Client: The target is a ubiquitin-like domain-containing protein from Coriobacteriaceae: MAKVMFDVLLPSTGRHYDFWVPEDMPMQQVSQLVAEAMQVAEPDYYEAAPDAALMYVPTGEIQEPSATAAEIGFTDGDAFVLV

The starting antibody Fv, with heavy (H:) and light (L:) chains each numbered sequentially, is: VH: QVQLQESGPELVKPGASVKISCKASGYTFTDYHMSWVKQSNGKSLEWIGIISPLFGITNYNQKFKGKATLTVDQASSTAYMQLNSLTSEDSAVYYCVRLRLLEKTPAYWGQGTTLTVSS VL: DIVLTQSPSSIYASLGERVTLTCKASQDIRGLLNWFQQKPGKSPKTLIYRASQLADGVPSRFSGGGSGQDYSLTISSLEFEDIGIYYCLQYSGARLTFGGGTRLEIK

Co-folded model of the target and the binder:
């Protein structure tokens, strides 16, 4: 139920999108659902792939698949790139 | 067991609005997109739009922009479609359709909601 | 928009006959094609997803194939319960488009 807001850059549009993600959801599942929702939002500029990932901008890293936003300590407005 | 239960038949007057519901059960509601489809004359199928229930993100067929509005209530696992400014051309059967773009599972169809717009 | 063209528009076939329906997409949809059946007065029922995967509870006489732009549905031995209209559906771009349907009747 608790959610955190991710600021997600989609490189193909150069635009930023806000996603309120469940804090306790595994990051692999978050990445897949964000990618599919991005395809809904931008079907001409993005197609979801099974290996879609959210790269955390300050570190340039993709999170461990089973880790959650709560465990990592992400907070509202944390910046990601959808790759 | 996946079920999509749509609201019952509607008989409405021209110019009115209607809100059709689609109650989902047997799966995690926020894991799948919900699409809406119009079937006219028992044959003609048209996509209306799609919603990502977790994020509320939507996309609409251009033909239905301004006509249809898609929403969800995550707490009740229910998707809604509101149709505005009804005319006789809106008389049809409306289906909710569960799908996922990356999943290897089939699309699931609701039982349909018959809408009749008559003066 | 991706246009799906089904052929033939109608089939009259005998019980036990092998029947093949086709669906041609206006561009490559990379196998993201569903087939569904609609019996008279009923809601649609998915038969095949991702071009070739048989949905749960669908008899093994149904099969799907194809890739790129060209897809087919085959019924290996037609049964009376197979009467209805068959549609293809794609959602590769998150926008759904439908074929015009193939009506299947038994002579």
């Amino acid at each position: 139920m608790a959610k955190v807001m991710f600021d997600v850059l989609l490189p193909s549009t150069g635009r930023h999108y806000d996603f309120w993600v469940p804090e306790d959801m595994p990051m692999q599942q978050v990445s897949q659902l964000v990618a599919e929702a991005m395809q809904v939002a931008e079907p001409d500029y993005y197609e979801a792939a099974p290996d879609a990932a959210l790269m955390y901008v300050p570190t340039g890293e993709i999170q461990e698949p089973s880790a959650t936003a709560a465990e990592i300590g992400f907070t509202d407005g944390d910046a990601f790139v959808l790759v | 067991q996946v079920q999509l239960q749509e609201s019952g038949p509607e008989l409405v007057k021209p110019g009115a609005s209607v809100k059709i519901s689609c109650k989902a059960s047997g799966y995690t509601f926020t894991d799948y997109h919900m699409s809406w489809v119009k079937q006219s004359n028992g044959k003609s199928l048209e996509w209306i739009g799609i919603i990502s229930p977790l994020f509320g993100i939507t996309n609409y067929n251009q033909k239905f922009k301004g006509k249809a509005t898609l929403t969800v209530d995550q707490a009740s696992s229910t998707a809604y479609m509101q149709l505005n400014s009804l005319t006789s051309e809106d008389s049809a059967v409306y289906y909710c359709v569960r799908l996922r773009l990356l999943e290897k599972t089939p699309a699931y169809w609701g039982q349909g909601t018959t809408l009749t717009v008559s003066s | 928009d991706i246009v799906l063209t089904q052929s033939p528009s109608s089939i009259y076939a005998s019980l036990g006959e092998r029947v093949t329906l086709t669906c041609k997409a206006s561009q490559d949809i990379r196998g993201l094609l569903n087939w569904f059946q609609q019996k008279p007065g009923k809601s649609p029922k998915t038969l095949i997803y991702r071009a070739s995967q048989l949905a749960d509870g669908v008899p093994s006489r149904f099969s799907g194939g194809g890739s790129g732009q060209d897809y087919s549905l085959t019924i290996s031995s037609l049964e009376f319960e197979d009467i209805g209209i068959y549609y293809c559906l794609q959602y590769s771009g998150a926008r759904l488009t439908f074929g015009g349907g193939t009506r299947l009747e038994i002579k």

Consultant: All structures and binding effects here are computed, not measured.

Client: What does the first step, H:L54V + H:F55L + H:L102Y, do?

Consultant: The predicted effect is strongly negative. In the starting design, our baseline, H:F55 of CDR-H2 nestles between the target's strand residues F19, W20 and V21 and helix residues L33, V34 and A37. H:L54 touches target P22 and L33, while H:L102 in CDR-H3 meets E36 and the A48–P50 loop. The variant has no reliable pose. Smaller side chains may underfill the hydrophobic patch, but no edit is isolated.

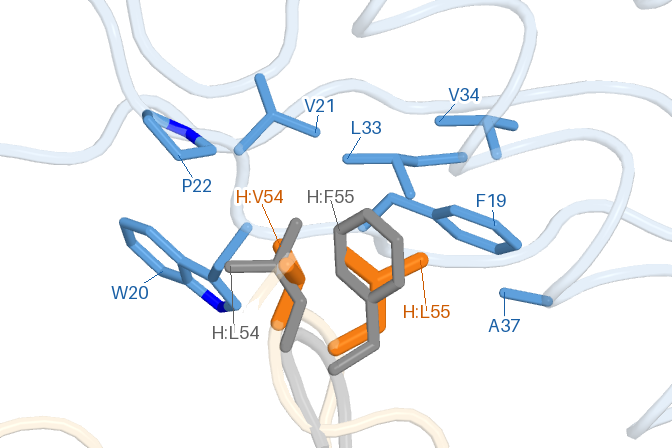
H:F55L and H:L54V near target F19–P22, L33, V34 and A37, with old side chains gray, new ones orange and target residues blue. Only one of the repeated predictions is pictured each time, with dashes for its possible hydrogen bonds; the text follows the consensus of the predictions, so the two can differ.

Client: What about H:N59M + H:R100N + H:L102H + L:A94H?

Consultant: Again the predicted effect is heavily negative, and the complex cannot be placed with confidence. In the baseline, H:N59 hydrogen-bonds to the backbone of target V40, H:R100 forms a salt bridge with E36, and L:A94 touches Q39. Methionine cannot offer that side-chain hydrogen bond and asparagine lacks the charge, so either loss could matter.

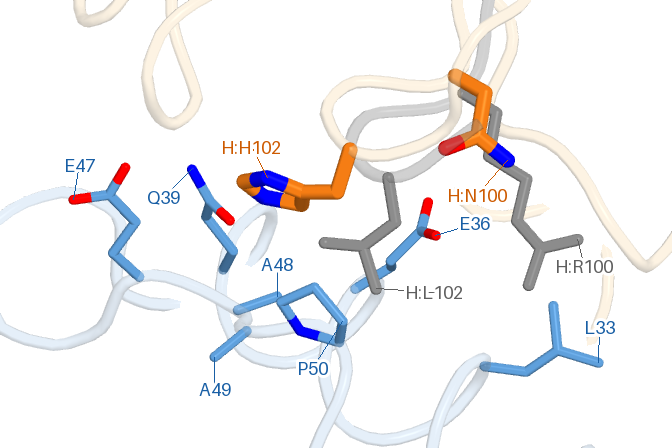
H:L102H and H:R100N laid onto the earlier design's pose, near target L33, E36, Q39 and E47–P50.

Client: And H:H33F + L:G93K + L:L96W?

Consultant: The predicted effect is positive, and this becomes the baseline. In CDR-H1, H:H33 hydrogen-bonded to target E36; phenylalanine gives up that bond but lies against E36, A37 and V40, adding the alanine. A nonpolar ring plausibly suits this helix face. In CDR-L3, L:K93 only grazes the target, L:W96 makes no lasting contact, and L:R95 stops touching P43. The heavy-chain edit is the most visible change, though the credit may be shared.

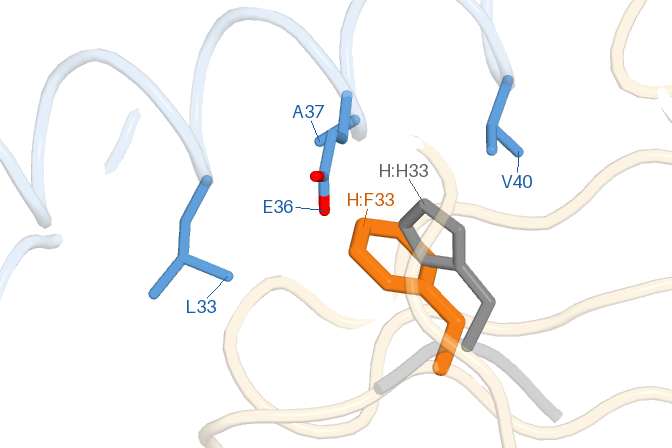
H:H33F beside target L33, E36, A37 and V40.

Client: How does H:F33I + H:L54F + H:F55M + H:L101D fare?

Consultant: It has a large negative predicted effect, with no dependable pose. It removes the rings at H:33 and H:55 and enlarges the residue beside target P22. It also replaces H:L101, which rests against target E36 and Q39, with an acid that E36 might repel.

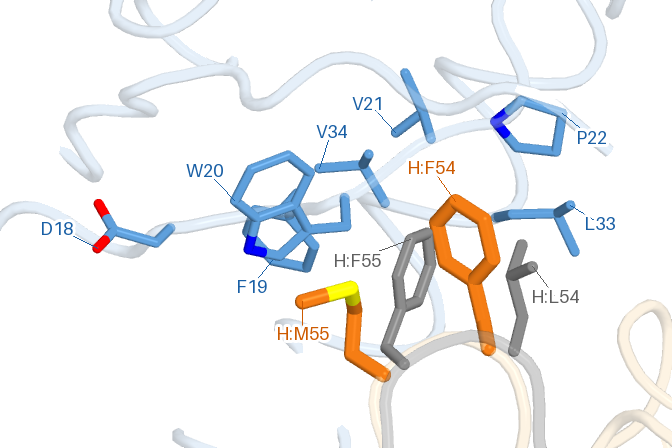
H:F55M and H:L54F near target D18–P22, L33 and V34.

Client: What comes of H:I50L + H:R100K + L:A94P?

Consultant: The predicted effect is sharply negative. H:L50 still touches target V40, and L:P94 gains contact with Q39, V40 and P43. H:K100 retains the salt bridge to E36 but loses arginine's contact with L33. These modest changes don't explain so large a drop.

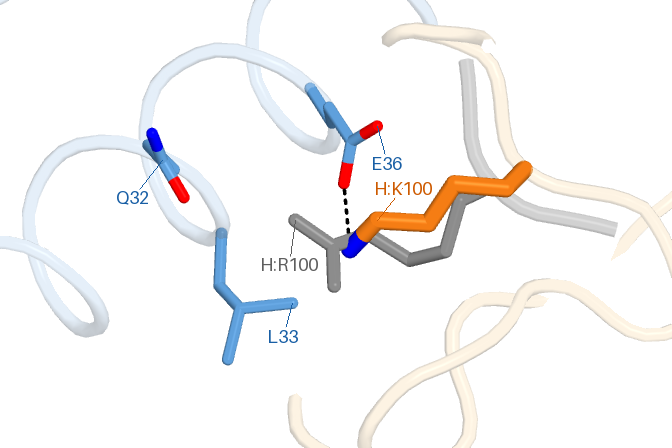
H:R100K beside target Q32, L33 and E36.

Client: And H:N59G + H:L101D + H:L102V?

Consultant: This is strongly negative in the predictions. Glycine loses the hydrogen bond from H:N59 to target V40, and H:D101 disengages from E36 and Q39. H:L102 reached Q32, E36 and A48–P50, with a backbone hydrogen bond to E36; valine keeps the E36 contact alone, without the bond. It seems too short to span helix and loop.

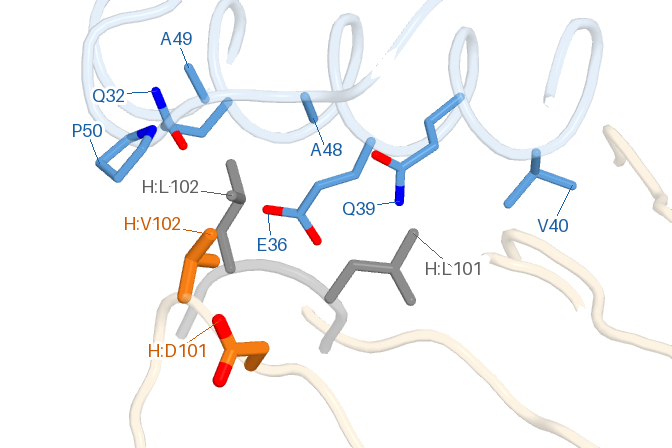
H:L102V and H:L101D near target Q32, E36, Q39, V40 and A48–P50.

Client: What happens with H:F33I + H:I57F + H:T58M + L:R30H?

Consultant: The predicted effect is about neutral, so the baseline stays. H:I33 holds target E36 and V40 but drops A37. H:F57 trades V40 for A37 while keeping F19 and A41, and H:M58 only brushes the surface. L:H30 loses the CDR-L1 salt bridge to E47. Meanwhile H:S52 gains A37 and H:N59 gains P43, so gains may offset losses.

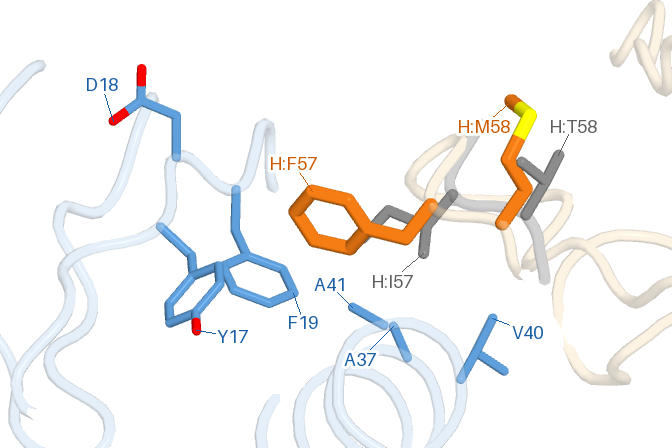
H:I57F and H:T58M near target Y17–F19, A37, V40 and A41.

Client: How about H:T30I + H:L54A + H:L102W + L:R95N?

Consultant: The predicted effect is negative by a wide margin. H:I30 picks up target M1 and M25, and H:W102 covers the same residues as leucine, still with a hydrogen bond to E36. But H:A54 lets go of P22, and L:N95 loses the salt bridge to D44. Those losses may be the cost, or tryptophan may fit less well than its contacts suggest.

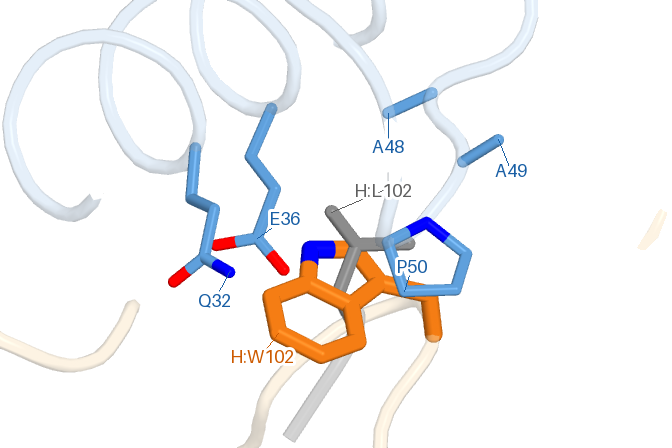
H:L102W against target Q32, E36 and A48–P50.

Client: And H:F33Y + H:L54E + H:L101S?

Consultant: A steeply negative effect is predicted, and the pose is uncertain. Each edit adds polarity where a nonpolar side chain met the target: H:F33 at the helix, H:L54 at P22, and H:L101 at E36 and Q39. Burying polar groups without partners could be the penalty.

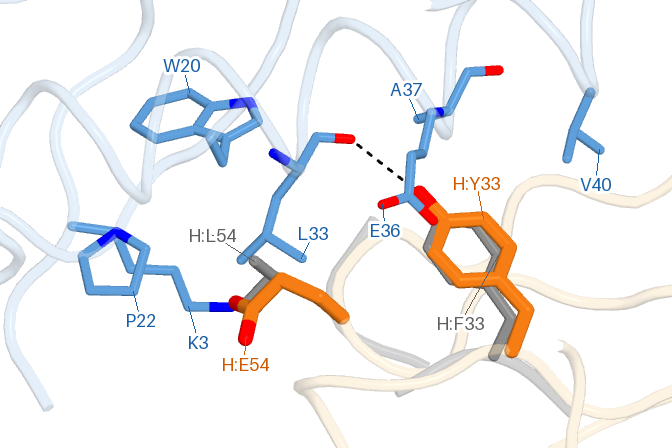
H:F33Y and H:L54E near target K3, W20, P22, L33, E36, A37 and V40.

Client: What does H:I57L + H:T58E + L:R95Y give?

Consultant: The predicted effect is negative, though less severe. H:L57 keeps target F19 and gains A37, but leaves V40 and A41. H:E58 remains peripheral. L:Y95 forfeits the D44 salt bridge, and H:L102 loses its backbone bond to E36. Losing these polar links may contribute, as may adding an acid near an acidic target.

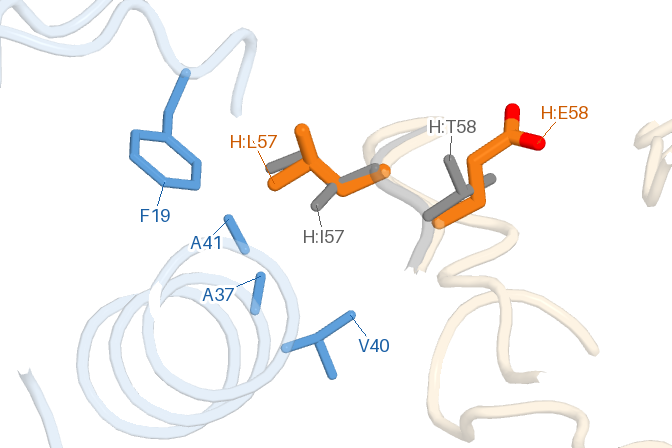
H:I57L and H:T58E near target F19, A37, V40 and A41.

Client: What about H:F33V + H:I50L + L:R30H?

Consultant: Here the predicted effect is strongly negative. The pose shifts, all the edited residues lose steady contact, and H:R100 and H:L102 come away from target E36. L:R30H also appeared in the neutral step, so suspicion falls more on H:F33V and H:I50L, which both alter the side chains meeting target V40.

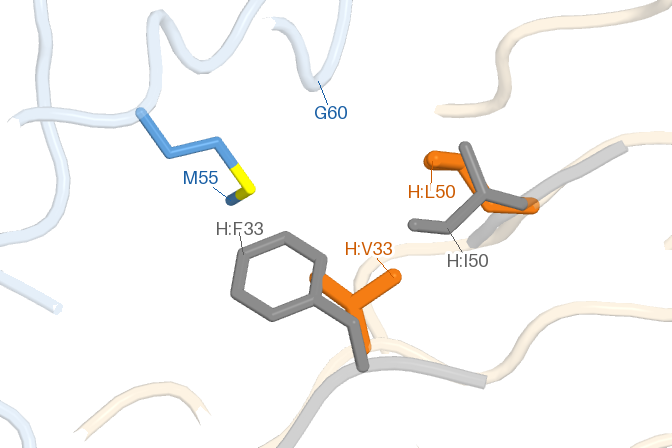
H:F33V and H:I50L, with the old binder laid onto the new pose, near target M55 and G60.

Client: And H:I50T + H:F55H + H:I57A?

Consultant: The predictions show a large negative effect and no trustworthy placement. These CDR-H2 residues covered the target's hydrophobic surface, from the F19 strand to V40 and A41. Smaller or more polar replacements probably cover it poorly.

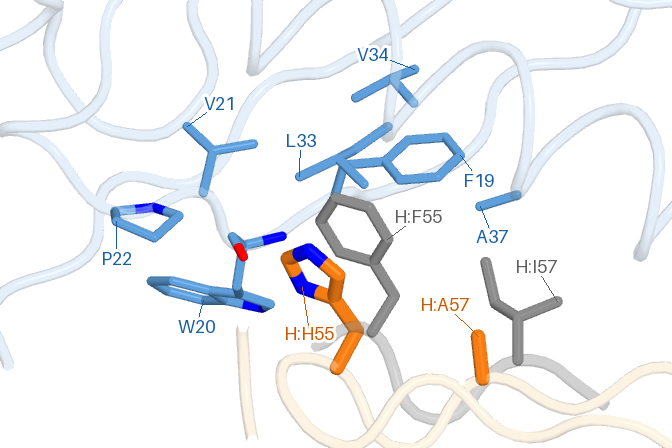
H:F55H and H:I57A laid onto the earlier design's pose, near target F19–P22, L33, V34 and A37.

Client: How does H:I57V + H:K104D + H:A107I + L:R30K turn out?

Consultant: Its predicted effect is positive, making it the new baseline. H:V57 gives up target F19 but holds V40 and A41, and L:K30 preserves the salt bridge to E47. Framework residue H:Q74 gains a hydrogen bond to target K3. Neither H:104 nor H:107 has steady target contact before or after, though they might shape CDR-H3. The contacts don't single out a cause.

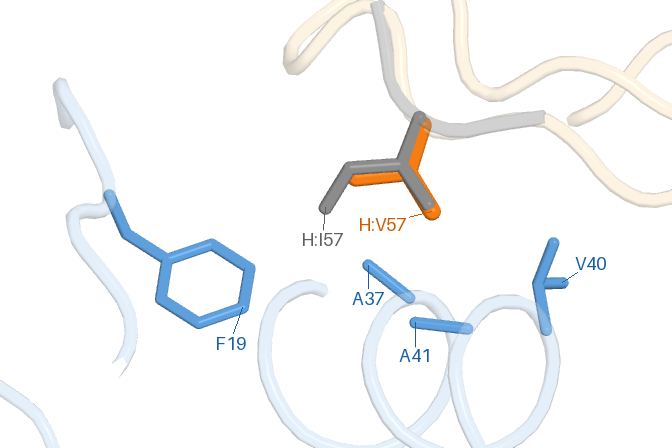
H:I57V beside target F19, A37, V40 and A41.

Client: What of H:I50L + H:L102R + H:E103L?

Consultant: The predicted effect is very negative. H:L50 still meets target V40, but H:R102 retains only P50, losing Q32, E36, A48, A49 and the backbone bond. H:L103 loses glutamate's faint contacts, and H:R100 no longer lies against L33 and E36. A positive charge at H:102 apparently cannot replace leucine's fit, although H:I50L is again a suspect.

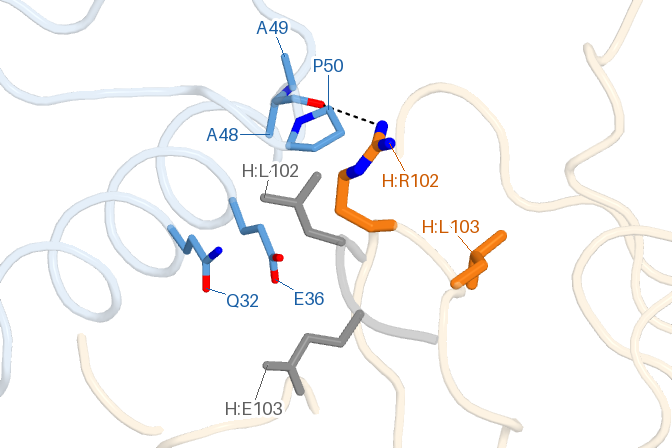
H:L102R and H:E103L near target Q32, E36 and A48–P50.

Client: And H:T30D + H:F33Y + H:T58P + H:R100S?

Consultant: That is heavily negative in the predictions, leaving the pose unresolved. H:T30 and H:T58 were marginal contacts, although proline could distort CDR-H2. Serine removes the salt bridge from H:R100 to target E36, and tyrosine again brings a hydroxyl to the ring facing A37 and V40.

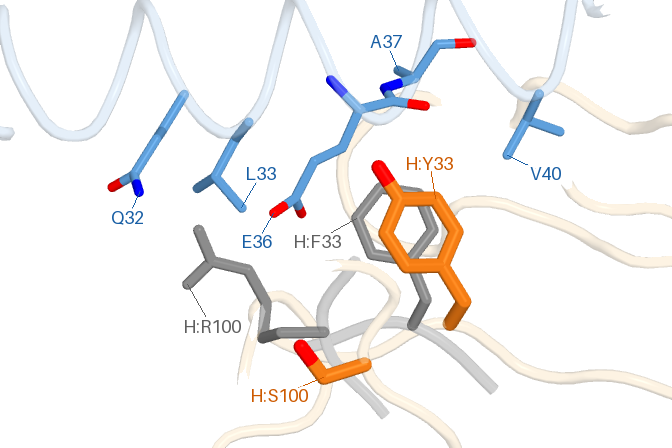
H:F33Y and H:R100S near target Q32, L33, E36, A37 and V40.

Client: What follows from H:T30Y + H:F55M + H:V57K + L:S92N?

Consultant: The predicted effect is strongly negative. H:Y30 gains target M1 and M25, while L:N92 stays marginal. H:M55 keeps F19 and the helix contacts but loses W20 and V21, suggesting that the ring fills this space better. H:K57 moves from V40 and A41 to F19 and A37, bringing a charge to a nonpolar patch.

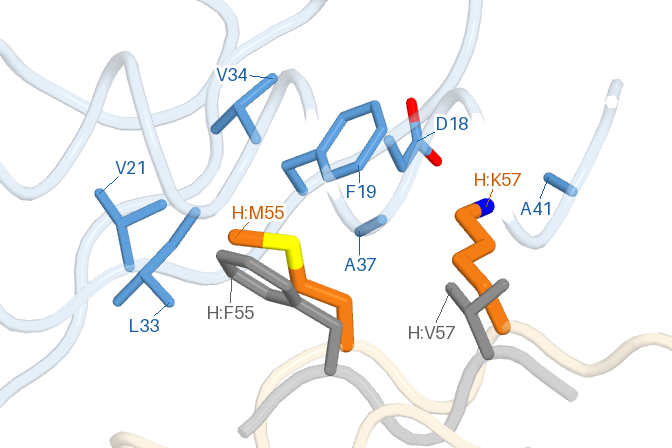
H:F55M and H:V57K near target D18, F19, V21, L33, V34, A37 and A41.

Client: Which design is best overall?

Consultant: The one carrying H:H33F + H:I57V + H:K104D + H:A107I + L:R30K + L:G93K + L:L96W. Its modelled interface is confident, and the predicted effect relative to the start is strongly positive. Its sequence is: VH: QVQLQESGPELVKPGASVKISCKASGYTFTDYFMSWVKQSNGKSLEWIGIISPLFGVTNYNQKFKGKATLTVDQASSTAYMQLNSLTSEDSAVYYCVRLRLLEDTPIYWGQGTTLTVSS VL: DIVLTQSPSSIYASLGERVTLTCKASQDIKGLLNWFQQKPGKSPKTLIYRASQLADGVPSRFSGGGSGQDYSLTISSLEFEDIGIYYCLQYSKARWTFGGGTRLEIK

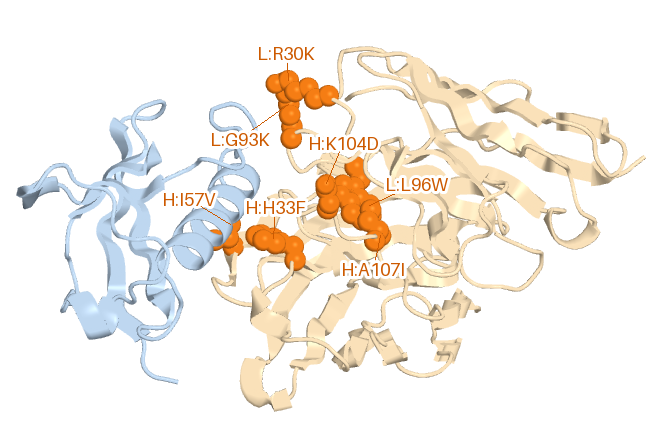
The whole final complex, with the target pale blue, the binder pale orange and side chains that differ from the start as orange spheres.

Client: What does this target want from a binder?

Consultant: The predictions favor nonpolar cover over its helix and neighboring strand, though every step combines edits, so individual preferences are inferences. That means phenylalanine at H:55 between target F19–V21 and L33, V34 and A37, with leucine at H:54 against P22. Around target V40, they favor phenylalanine at H:33, isoleucine at H:50, valine at H:57 and a hydrogen-bonding asparagine at H:59. Positions H:33 and H:57 show some tolerance for other hydrophobic residues.

At target E36, they favor arginine at H:100 and leucines at H:101 and H:102, the latter reaching A48–P50. At the rim, H:D31 bonds to target Q29, H:Q74 to K3, and L:K30 pairs with E47, though that bridge appears dispensable.

They disfavor shrinking the central hydrophobic side chains, putting polar or charged groups in their place, and assuming that swaps such as H:I50L or H:R100K are harmless.